# Fitting an antibody to a UPF0235 protein

This site on a UPF0235 protein from Chromatiaceae poses a problem of shape and polarity. It spreads hydrophobic side chains across strands, a helix and a proline-rich loop, with charges and exposed backbone among them. A binder must cover the nonpolar surface without stranding those polar groups. All structures and outcomes here are predictions from a structural model, unverified by experiment.

Target: MELTLRVKPRAPKDAFIGPDGDHYRVAIKAPPVEGKGNMALRKFIADAFGVAPSKVSVIGGEQSRYKRLRIQAPRSFPIPVKPRSQ

Starting antibody Fv: VH: QVQLVQSGAEVKKPGSSVKVSCKASGYTYKHSSAHWVRQAPGQGLEWIGYILLQTGGAEYNQKFKDKATITADESTNTAYMELSSLRSEDTAVYYCARPPYGLEYWGQGTLVTVSS VL: DIQMTQSPSTLSASVGDRVTITCSASSSVEYVHWYQQKPGKAPKLLIYTTDELESGVPARFSGSGSGTEFTLTISSLQPDDFATYYCHQNQYSPLTFGQGTKVEVK

Modelled complex:
């Protein structure tokens, strides 16, 4: 399962915000420091989709607020995603 | 003991609007969202849309984007759906439902009848 | 949109029969969920993520499949199992349901 996200760093808490075109907006409490932001994002997504953080990887946009994540074997579905067009 | 309780049945005239409520109790899932699903008499299930209670972020099935407006009140754990410009084909049972495992928890349904 | 197509639309069966319902998705999904609905009642979740039983669901219900093809099986039909069954995907927007399969007394 793949997610296409727009990350808002330095938020007061981790939360899904809502859809935004081809992306889903997500707030992450962590600062936008390389590695820390991605780790916090992976933990938030893993918890939300009911998997261990090791099942969540950043597969695109590692240095960008526009990220693509892969989730292996999600157990819960807090949000629906838009299908990829290809 | 999760329970979703919806507002009572409504009988409406064409051209009017209706607002259905759905209050959750015992629901502790931290990614709180509320979905609305309709079932016309003798028909299957159609997803209308959802809202995130924390942010008000919502998404609609395009079929219903000009018909339904979904809102929520996080402090009361209550979701609402307003249907506008009612027509006879809007007659259906409307369900609210909540994750995490699929649409795991369902309200009892609200019958909305639109007749002259 | 991902269409979910169930087969058969109606199934006549007797108590004790093995019942199999098929759900076909128009494009690949990770999982499907299965619901039971009786007249005048809300849908009830039976199976989530293809093969996991919801709490309180009898072990005679099972699910399997992957990709575009999924099945619900009732190993030995009981009187309480006469109902309409729906498959559902909630991974992709818009969320979609199968058209339903009515399991009725033969």
């Amino acid at each position: 399962m793949e997610l296409t996200l727009r990350v808002k760093p330095r938020a007061p808490k981790d939360a899904f915000i809502g859809p935004d075109g081809d992306h889903y907006r997500v707030a992450i409490k962590a600062p936008p420091v390389e590695g820390k932001g991605n780790m916090a994002l992976r933990k938030f997504i893993a918890d939300a989709f009911g998997v261990a953080p090791s099942k969540v990887s950043v597969i695109g946009g590692e240095q960008s607020r526009y990220k693509r994540l892969r989730i292996q074997a999600p157990r819960s579905f807090p949000i629906p995603v838009k299908p990829r067009s290809q | 003991q999760v329970q979703l309780v919806q507002s009572g049945a409504e009988v409406k005239k064409p051209g009017s609007s209706v607002k259905v409520s759905c209050k959750a109790s015992g629901y502790t899932y931290k990614h709180s969202s509320a979905h609305w699903v309709r079932q016309a008499p003798g028909q299957g299930l159609e997803w209308i849309g959802y809202i995130l209670l924390q942010t008000g972020g919502a998404e609609y099935n395009q079929k219903f984007k000009d018909k339904a407006t979904i809102t929520a009140d996080e402090s009361t754990n209550t979701a609402y759906m307003e249907l506008s410009s009612l027509r006879s084909e809007d007659t259906a049972v409307y369900y609210c439902a909540r994750p995490p495992y699929g649409l795991e928890y369902w309200g009892q349904g609200t019958l909305v009848t639109v007749s002259s | 949109d991902i269409q979910m197509t169930q087969s058969p639309s109606t199934l006549s069966a007797s108590v004790g029969d093995r019942v199999t319902i098929t759900c076909s998705a128009s494009s690949s999904v990770e999982y499907v969920h299965w619901y039971q609905q009786k007249p005048g009642k809300a849908p009830k979740l039976l199976i989530y993520t293809t093969d996991e039983l919801e709490s309180g669901v009898p072990a005679r219900f099972s699910g399997s499949g992957s990709g575009t093809e999924f099945t619900l099986t009732i190993s030995s039909l009981q009187p309480d199992d006469f109902a309409t069954y729906y498959c559902h995907q909630n991974q992709y927007s818009p969320l979609t349901f199968g058209q339903g399969t009515k399991v009725e007394v033969k």

Antibody residues are marked HC (heavy chain) or LC (light chain) and numbered sequentially along each chain; unmarked residues are the target's. Each mutant is built on and compared with the template, the best design so far.

## The proline-rich loop and the strands

We evaluate LC Y92L. This mutant is predicted to bind more weakly than the template. LC Tyr92, in CDR-L3, lies against Val81 and Pro83, and the leucine version has no reliable pose. A flat ring may cover this surface better than a branched chain.

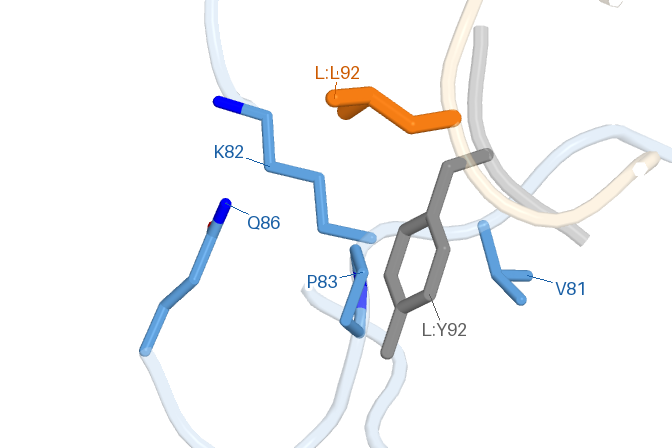
LC Y92L near Val81 and Pro83, with the old side chain gray, the new one orange and target residues blue. Throughout, dashed lines are the polar contacts of just the one model drawn; the discussion ignores those that don't recur across predictions.

The HC Y50N mutation is predicted to hurt binding severely. From CDR-H2, HC Tyr50 hydrogen-bonds to Tyr24 and rests against both it and Pro80. The mutant cannot be placed confidently, and asparagine is probably too short to bridge the two.

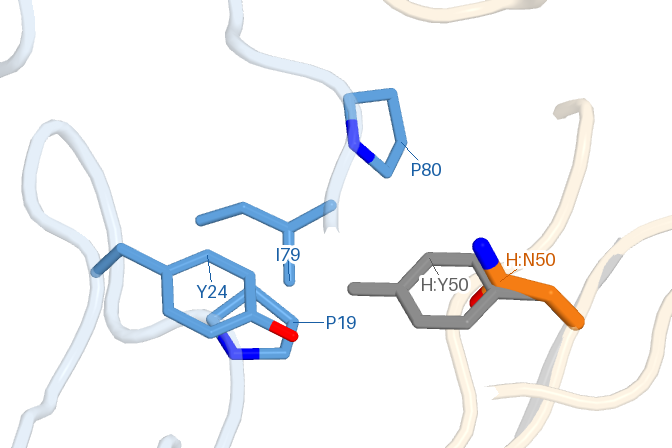
HC Y50N laid onto the template's pose, near Tyr24 and Pro80.

The HC T55I mutant shows far poorer predicted binding. HC Thr55 touches Ile17 and hydrogen-bonds to its backbone. Isoleucine keeps the branching but lacks the hydroxyl, which may explain why no dependable pose emerges.

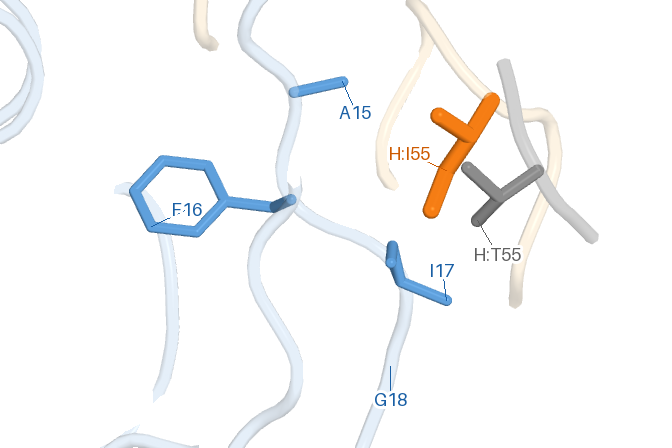
HC T55I beside Phe16 and Ile17.

Here's the takeaway for HC T55F/LC S93F: predicted binding deteriorates sharply. Besides removing that same hydroxyl, the pair enlarges LC Ser93, which sits against Pro80 and shares a backbone hydrogen bond with Val81. The pose is uncertain, and the two effects cannot be separated.

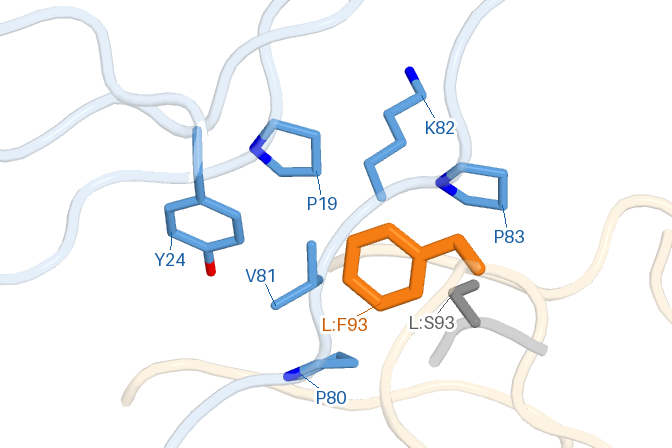
The LC S93F mutation near Pro80, Val81 and Lys82.

Next we evaluate HC Y50F/L52A. It is expected to bind far more weakly than the template. One mutation removes the hydroxyl that reaches Tyr24; the other trims HC Leu52, which covers Phe16, Ile17 and Tyr24. Either loss could account for the unsettled pose.

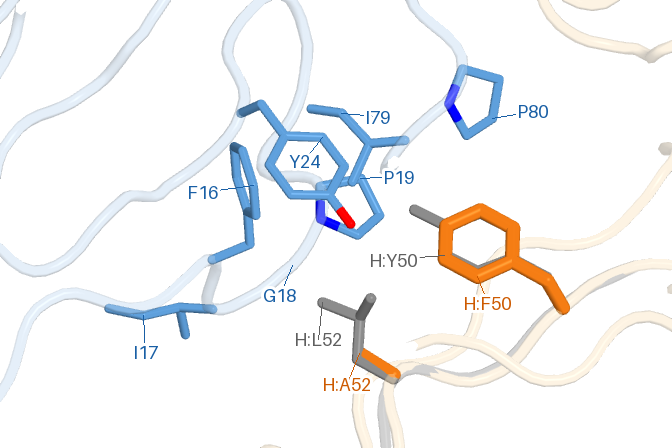
HC Y50F/L52A laid onto the template's pose, near Phe16, Ile17 and Tyr24.

The HC L52P change greatly hurts computed binding. Proline has less reach than leucine toward those three strand residues and could also distort CDR-H2. The model again offers no trustworthy placement.

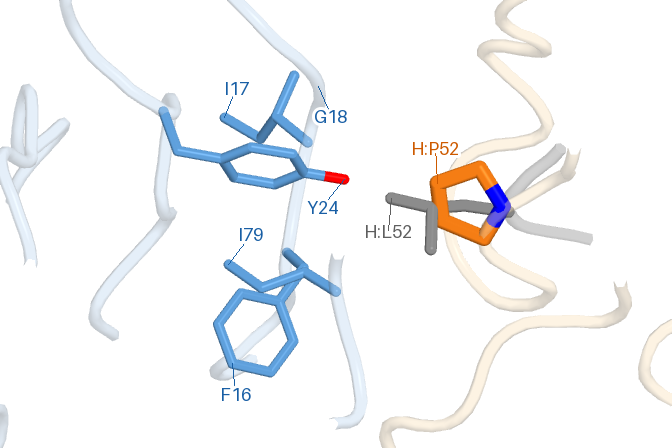
HC L52P near Phe16, Ile17 and Tyr24.

## Around Phe77 and the helix

The LC N90Y mutant shows essentially unchanged predicted binding. LC Asn90, in CDR-L3, contacts Phe77; tyrosine keeps that contact and adds a hydrogen bond to its backbone. An extra bond need not bring a net gain, and the template retains asparagine.

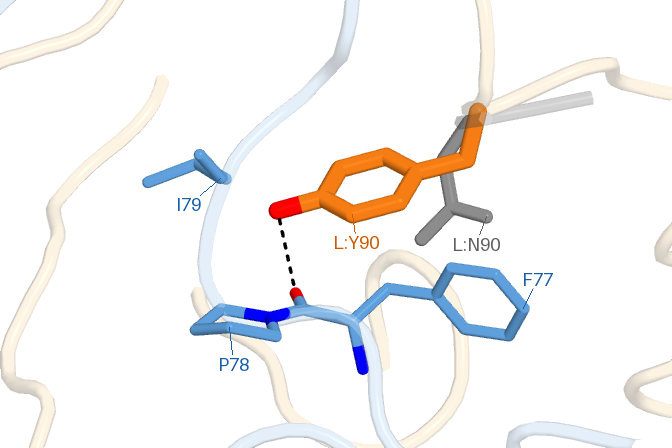
LC N90Y beside Phe77 and Pro78.

For HC H31F/LC E54K, the takeaway is that predicted binding improves, and both mutations enter the template. HC His31, in CDR-H1, nestles among Phe16, Phe44, Ala48 and Pro78. Phenylalanine keeps these neighbors, reaches Asp47 and plausibly suits the largely nonpolar patch better. LC position 54 has no stable target contact with either charge, and this mutant alone cannot divide the credit.

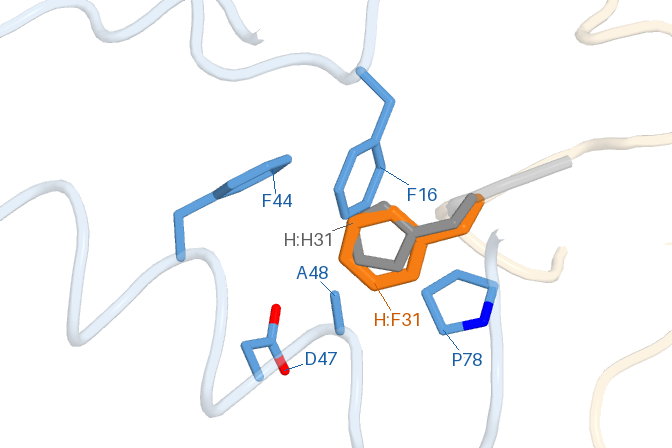
The HC H31F mutation among Phe16, Phe44, Asp47, Ala48 and Pro78.

We evaluate HC Y29R, which is predicted to bind more weakly than the new template. HC Tyr29 only grazes Ala48, Ser76 and Pro78 here, and arginine makes no lasting contact. The ring may help support CDR-H1, but the contacts say little.

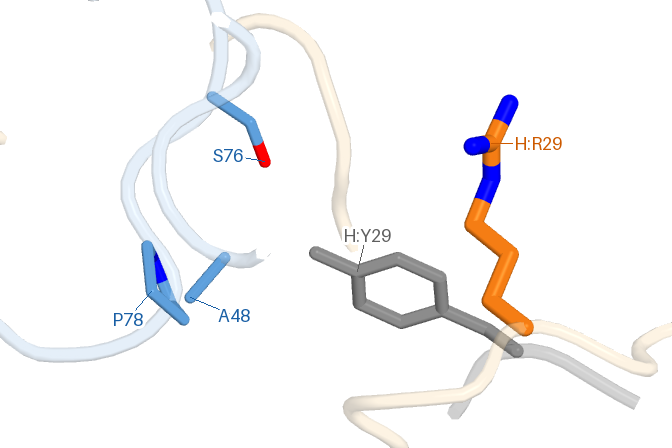
HC Y29R near Ala48, Ser76 and Pro78.

The HC Y101Q change is predicted to help binding and is carried forward. HC Tyr101, in CDR-H3, merely brushes Arg75, while glutamine has no consistent target partner. The contacts do not explain the gain.

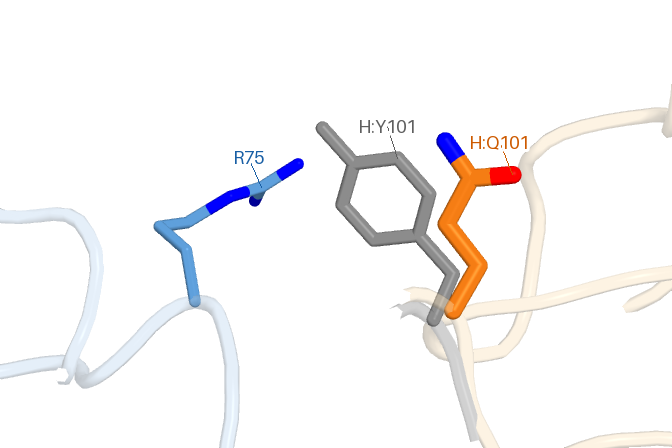
HC Y101Q near Arg75.

## The surface around Phe16

The HC L52Y/LC S93F mutant shows much poorer predicted binding. HC Tyr52 keeps leucine's contact with Phe16 but loses Tyr24, and the hydrogen bond from HC Tyr50 to Tyr24 disappears. LC Phe93 preserves serine's interactions and adds Lys82. New contacts elsewhere, with Phe16, Pro19 and Ile79, do not compensate.

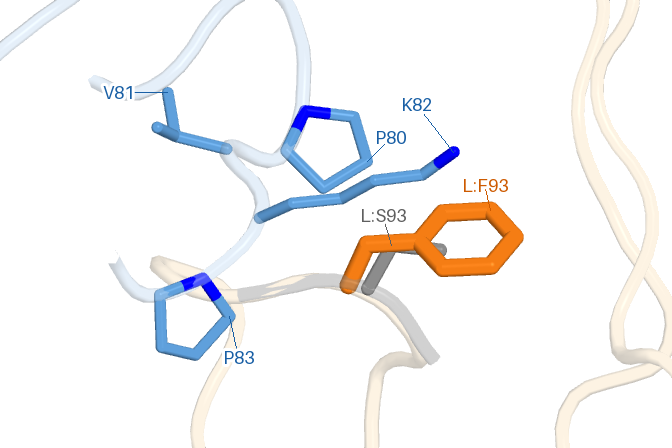
The LC S93F mutation beside Pro80, Val81 and Lys82.

Here's the takeaway for HC L52Y alone: predicted binding deteriorates steeply. Tyrosine again holds Phe16 and gives up Tyr24, although HC Thr55 now reaches Phe16 too. This mutation is therefore damaging without LC S93F. Taken with the proline result, it suggests that the position depends on leucine's particular size and shape.

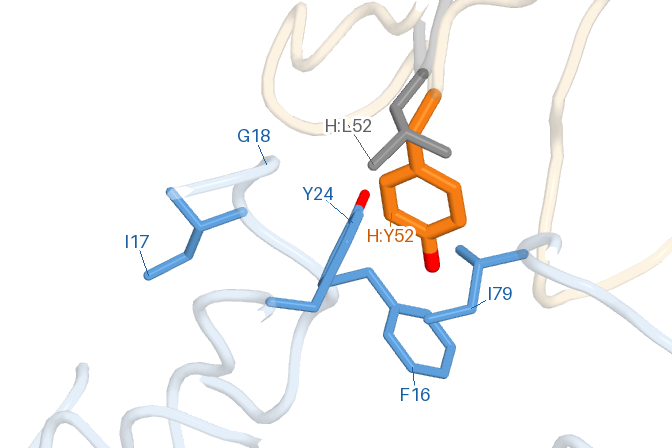
HC L52Y near Phe16 and Tyr24.

We evaluate the reversion HC F31H. It is expected to bind more weakly than the template. Histidine retains the four nonpolar neighbors but drops Asp47, while LC Glu30 loses Phe77 and LC Tyr31 loses its hydrogen bond to the Pro74 backbone. Since LC Lys54 remains, this supports a contribution from HC Phe31 itself.

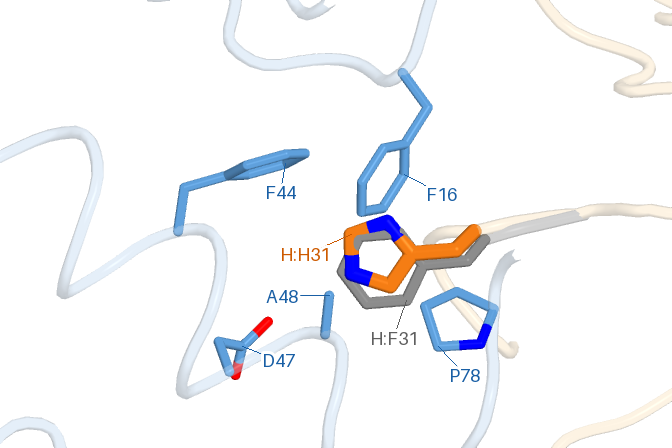
HC F31H among Phe16, Phe44, Asp47 and Pro78.

## CDR-L1 and CDR-H1

The LC V32S change helps predicted binding and joins the template. Neither valine nor serine has a stable target contact at this CDR-L1 position. An indirect effect on loop shape is possible, though the contacts cannot show it.

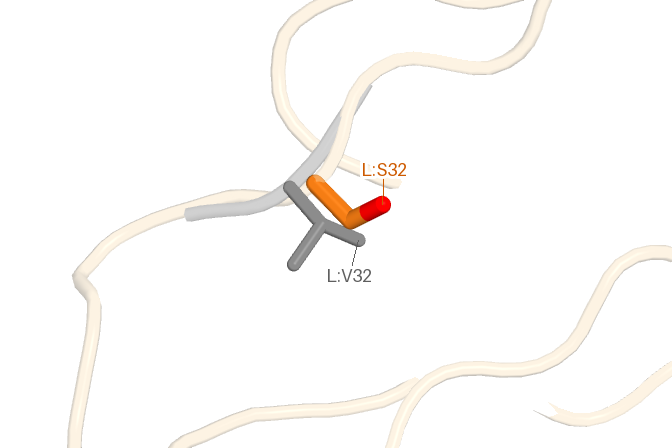
LC V32S, with no target residue close enough to be drawn.

The LC Y31V mutant shows better predicted binding and becomes the template. LC Tyr31 contacts Pro74, Arg75 and Phe77 and hydrogen-bonds to the Pro74 backbone; valine keeps only Phe77. LC Thr49 gains Arg75, while HC Phe31 loses Asp47. The smaller side chain may let the target's loop settle more comfortably.

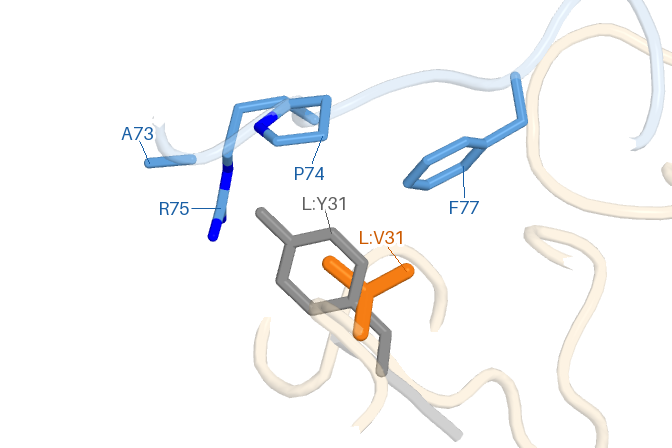
LC Y31V near Pro74, Arg75 and Phe77.

The takeaway for HC F31D is that predicted binding holds roughly steady. Aspartate exchanges the ring's nonpolar contacts for a salt bridge with Lys13. Meanwhile HC Lys30 loses its salt bridge with Asp47, and HC Leu52 loses Tyr24. Charge pairing apparently offers an alternative to hydrophobic packing here, but the template keeps phenylalanine.

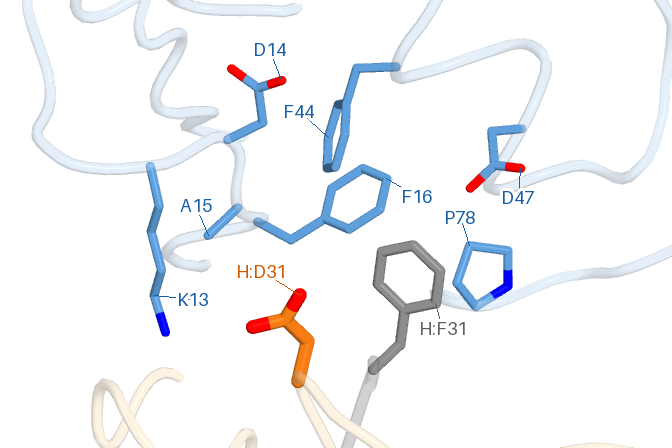
HC F31D near Lys13, Phe16 and Phe44.

## CDR-H2 and CDR-L3

We evaluate HC G57D/LC Y92N. This mutant is predicted to bind far more weakly than the template. HC Gly57 skims Ile17, Gly18 and Pro19, and LC Tyr92 covers Val81 and Pro83; neither replacement holds a target contact. The pose shifts, separating HC Leu52 from Tyr24 and LC Glu30 from Phe77. Crowding by aspartate, loss of the ring or both could be responsible.

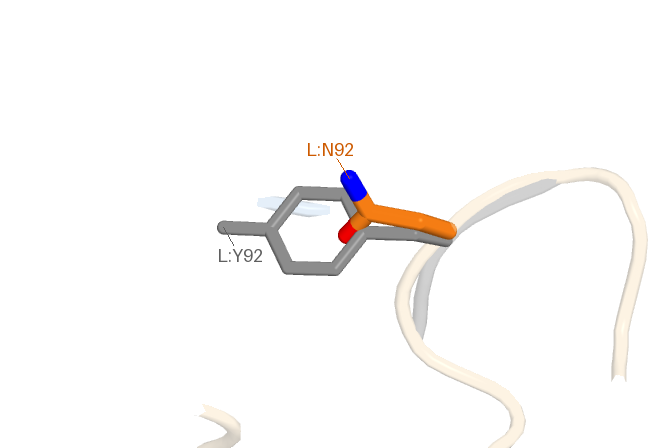
The LC Y92N mutation, with the old binder laid onto the new pose and no target residue close enough to be drawn.

The LC N90M change is predicted to hurt binding. Methionine contacts Phe77 as asparagine does, and other residues gain contacts with Asp47 and Met1, so the contacts do not account for the decline. Asparagine and tyrosine both offer a hydrogen-bond donor that methionine lacks, which may matter here.

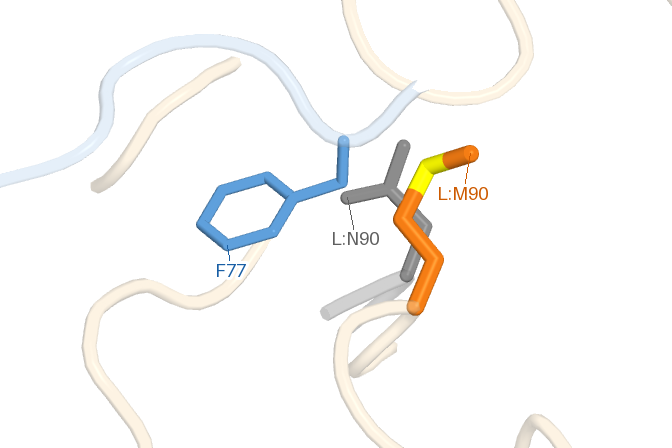
LC N90M beside Phe77.

## What this target wants

The best design carries HC H31F/Y101Q and LC Y31V/V32S/E54K. It has a confidently modelled interface and is predicted to bind far better than the starting antibody.

Final design: VH: QVQLVQSGAEVKKPGSSVKVSCKASGYTYKFSSAHWVRQAPGQGLEWIGYILLQTGGAEYNQKFKDKATITADESTNTAYMELSSLRSEDTAVYYCARPPQGLEYWGQGTLVTVSS VL: DIQMTQSPSTLSASVGDRVTITCSASSSVEVSHWYQQKPGKAPKLLIYTTDELKSGVPARFSGSGSGTEFTLTISSLQPDDFATYYCHQNQYSPLTFGQGTKVEVK

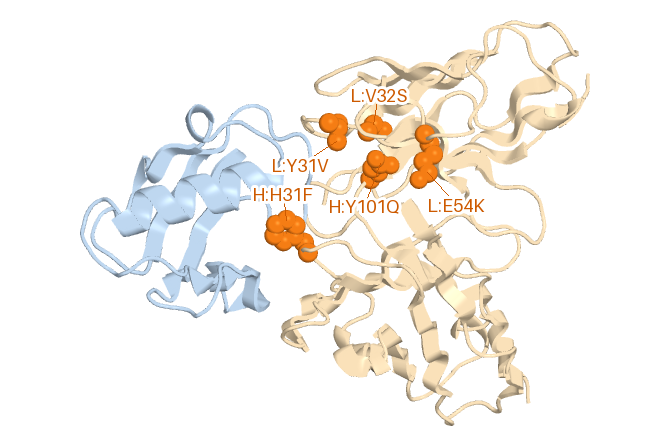
The final complex, with the target pale blue, the binder pale orange and side chains that differ from the start as orange spheres.

Against the strands, the predictions favor an intact CDR-H2: HC Tyr50 linking Tyr24 and Pro80, medium-sized aliphatic HC Leu52 over Phe16, Ile17 and Tyr24, and the HC Thr55 hydroxyl at the Ile17 backbone. By the helix, they favor HC Phe31 in the nonpolar patch, beside the salt bridge from HC Lys30 to Asp47. Aspartate at HC 31 fares about as well by reaching Lys13.

Along the proline-rich loop, they favor aromatic LC Tyr92 over Val81 and Pro83, flanked by backbone hydrogen bonds from LC Gln91 and LC Ser93 to Val81. Phe77 is best served by compact LC Val31 and by asparagine or tyrosine at LC 90. Outside the direct contacts, polar HC Gln101 and LC Ser32 are preferred.

The predictions argue against reshaping HC Leu52, removing the HC Thr55 hydroxyl, replacing the rings of HC Tyr29, HC Tyr50 or LC Tyr92, and placing methionine at LC 90. They also warn against judging a mutant by added contacts, since a smaller side chain that touches less can be the better fit.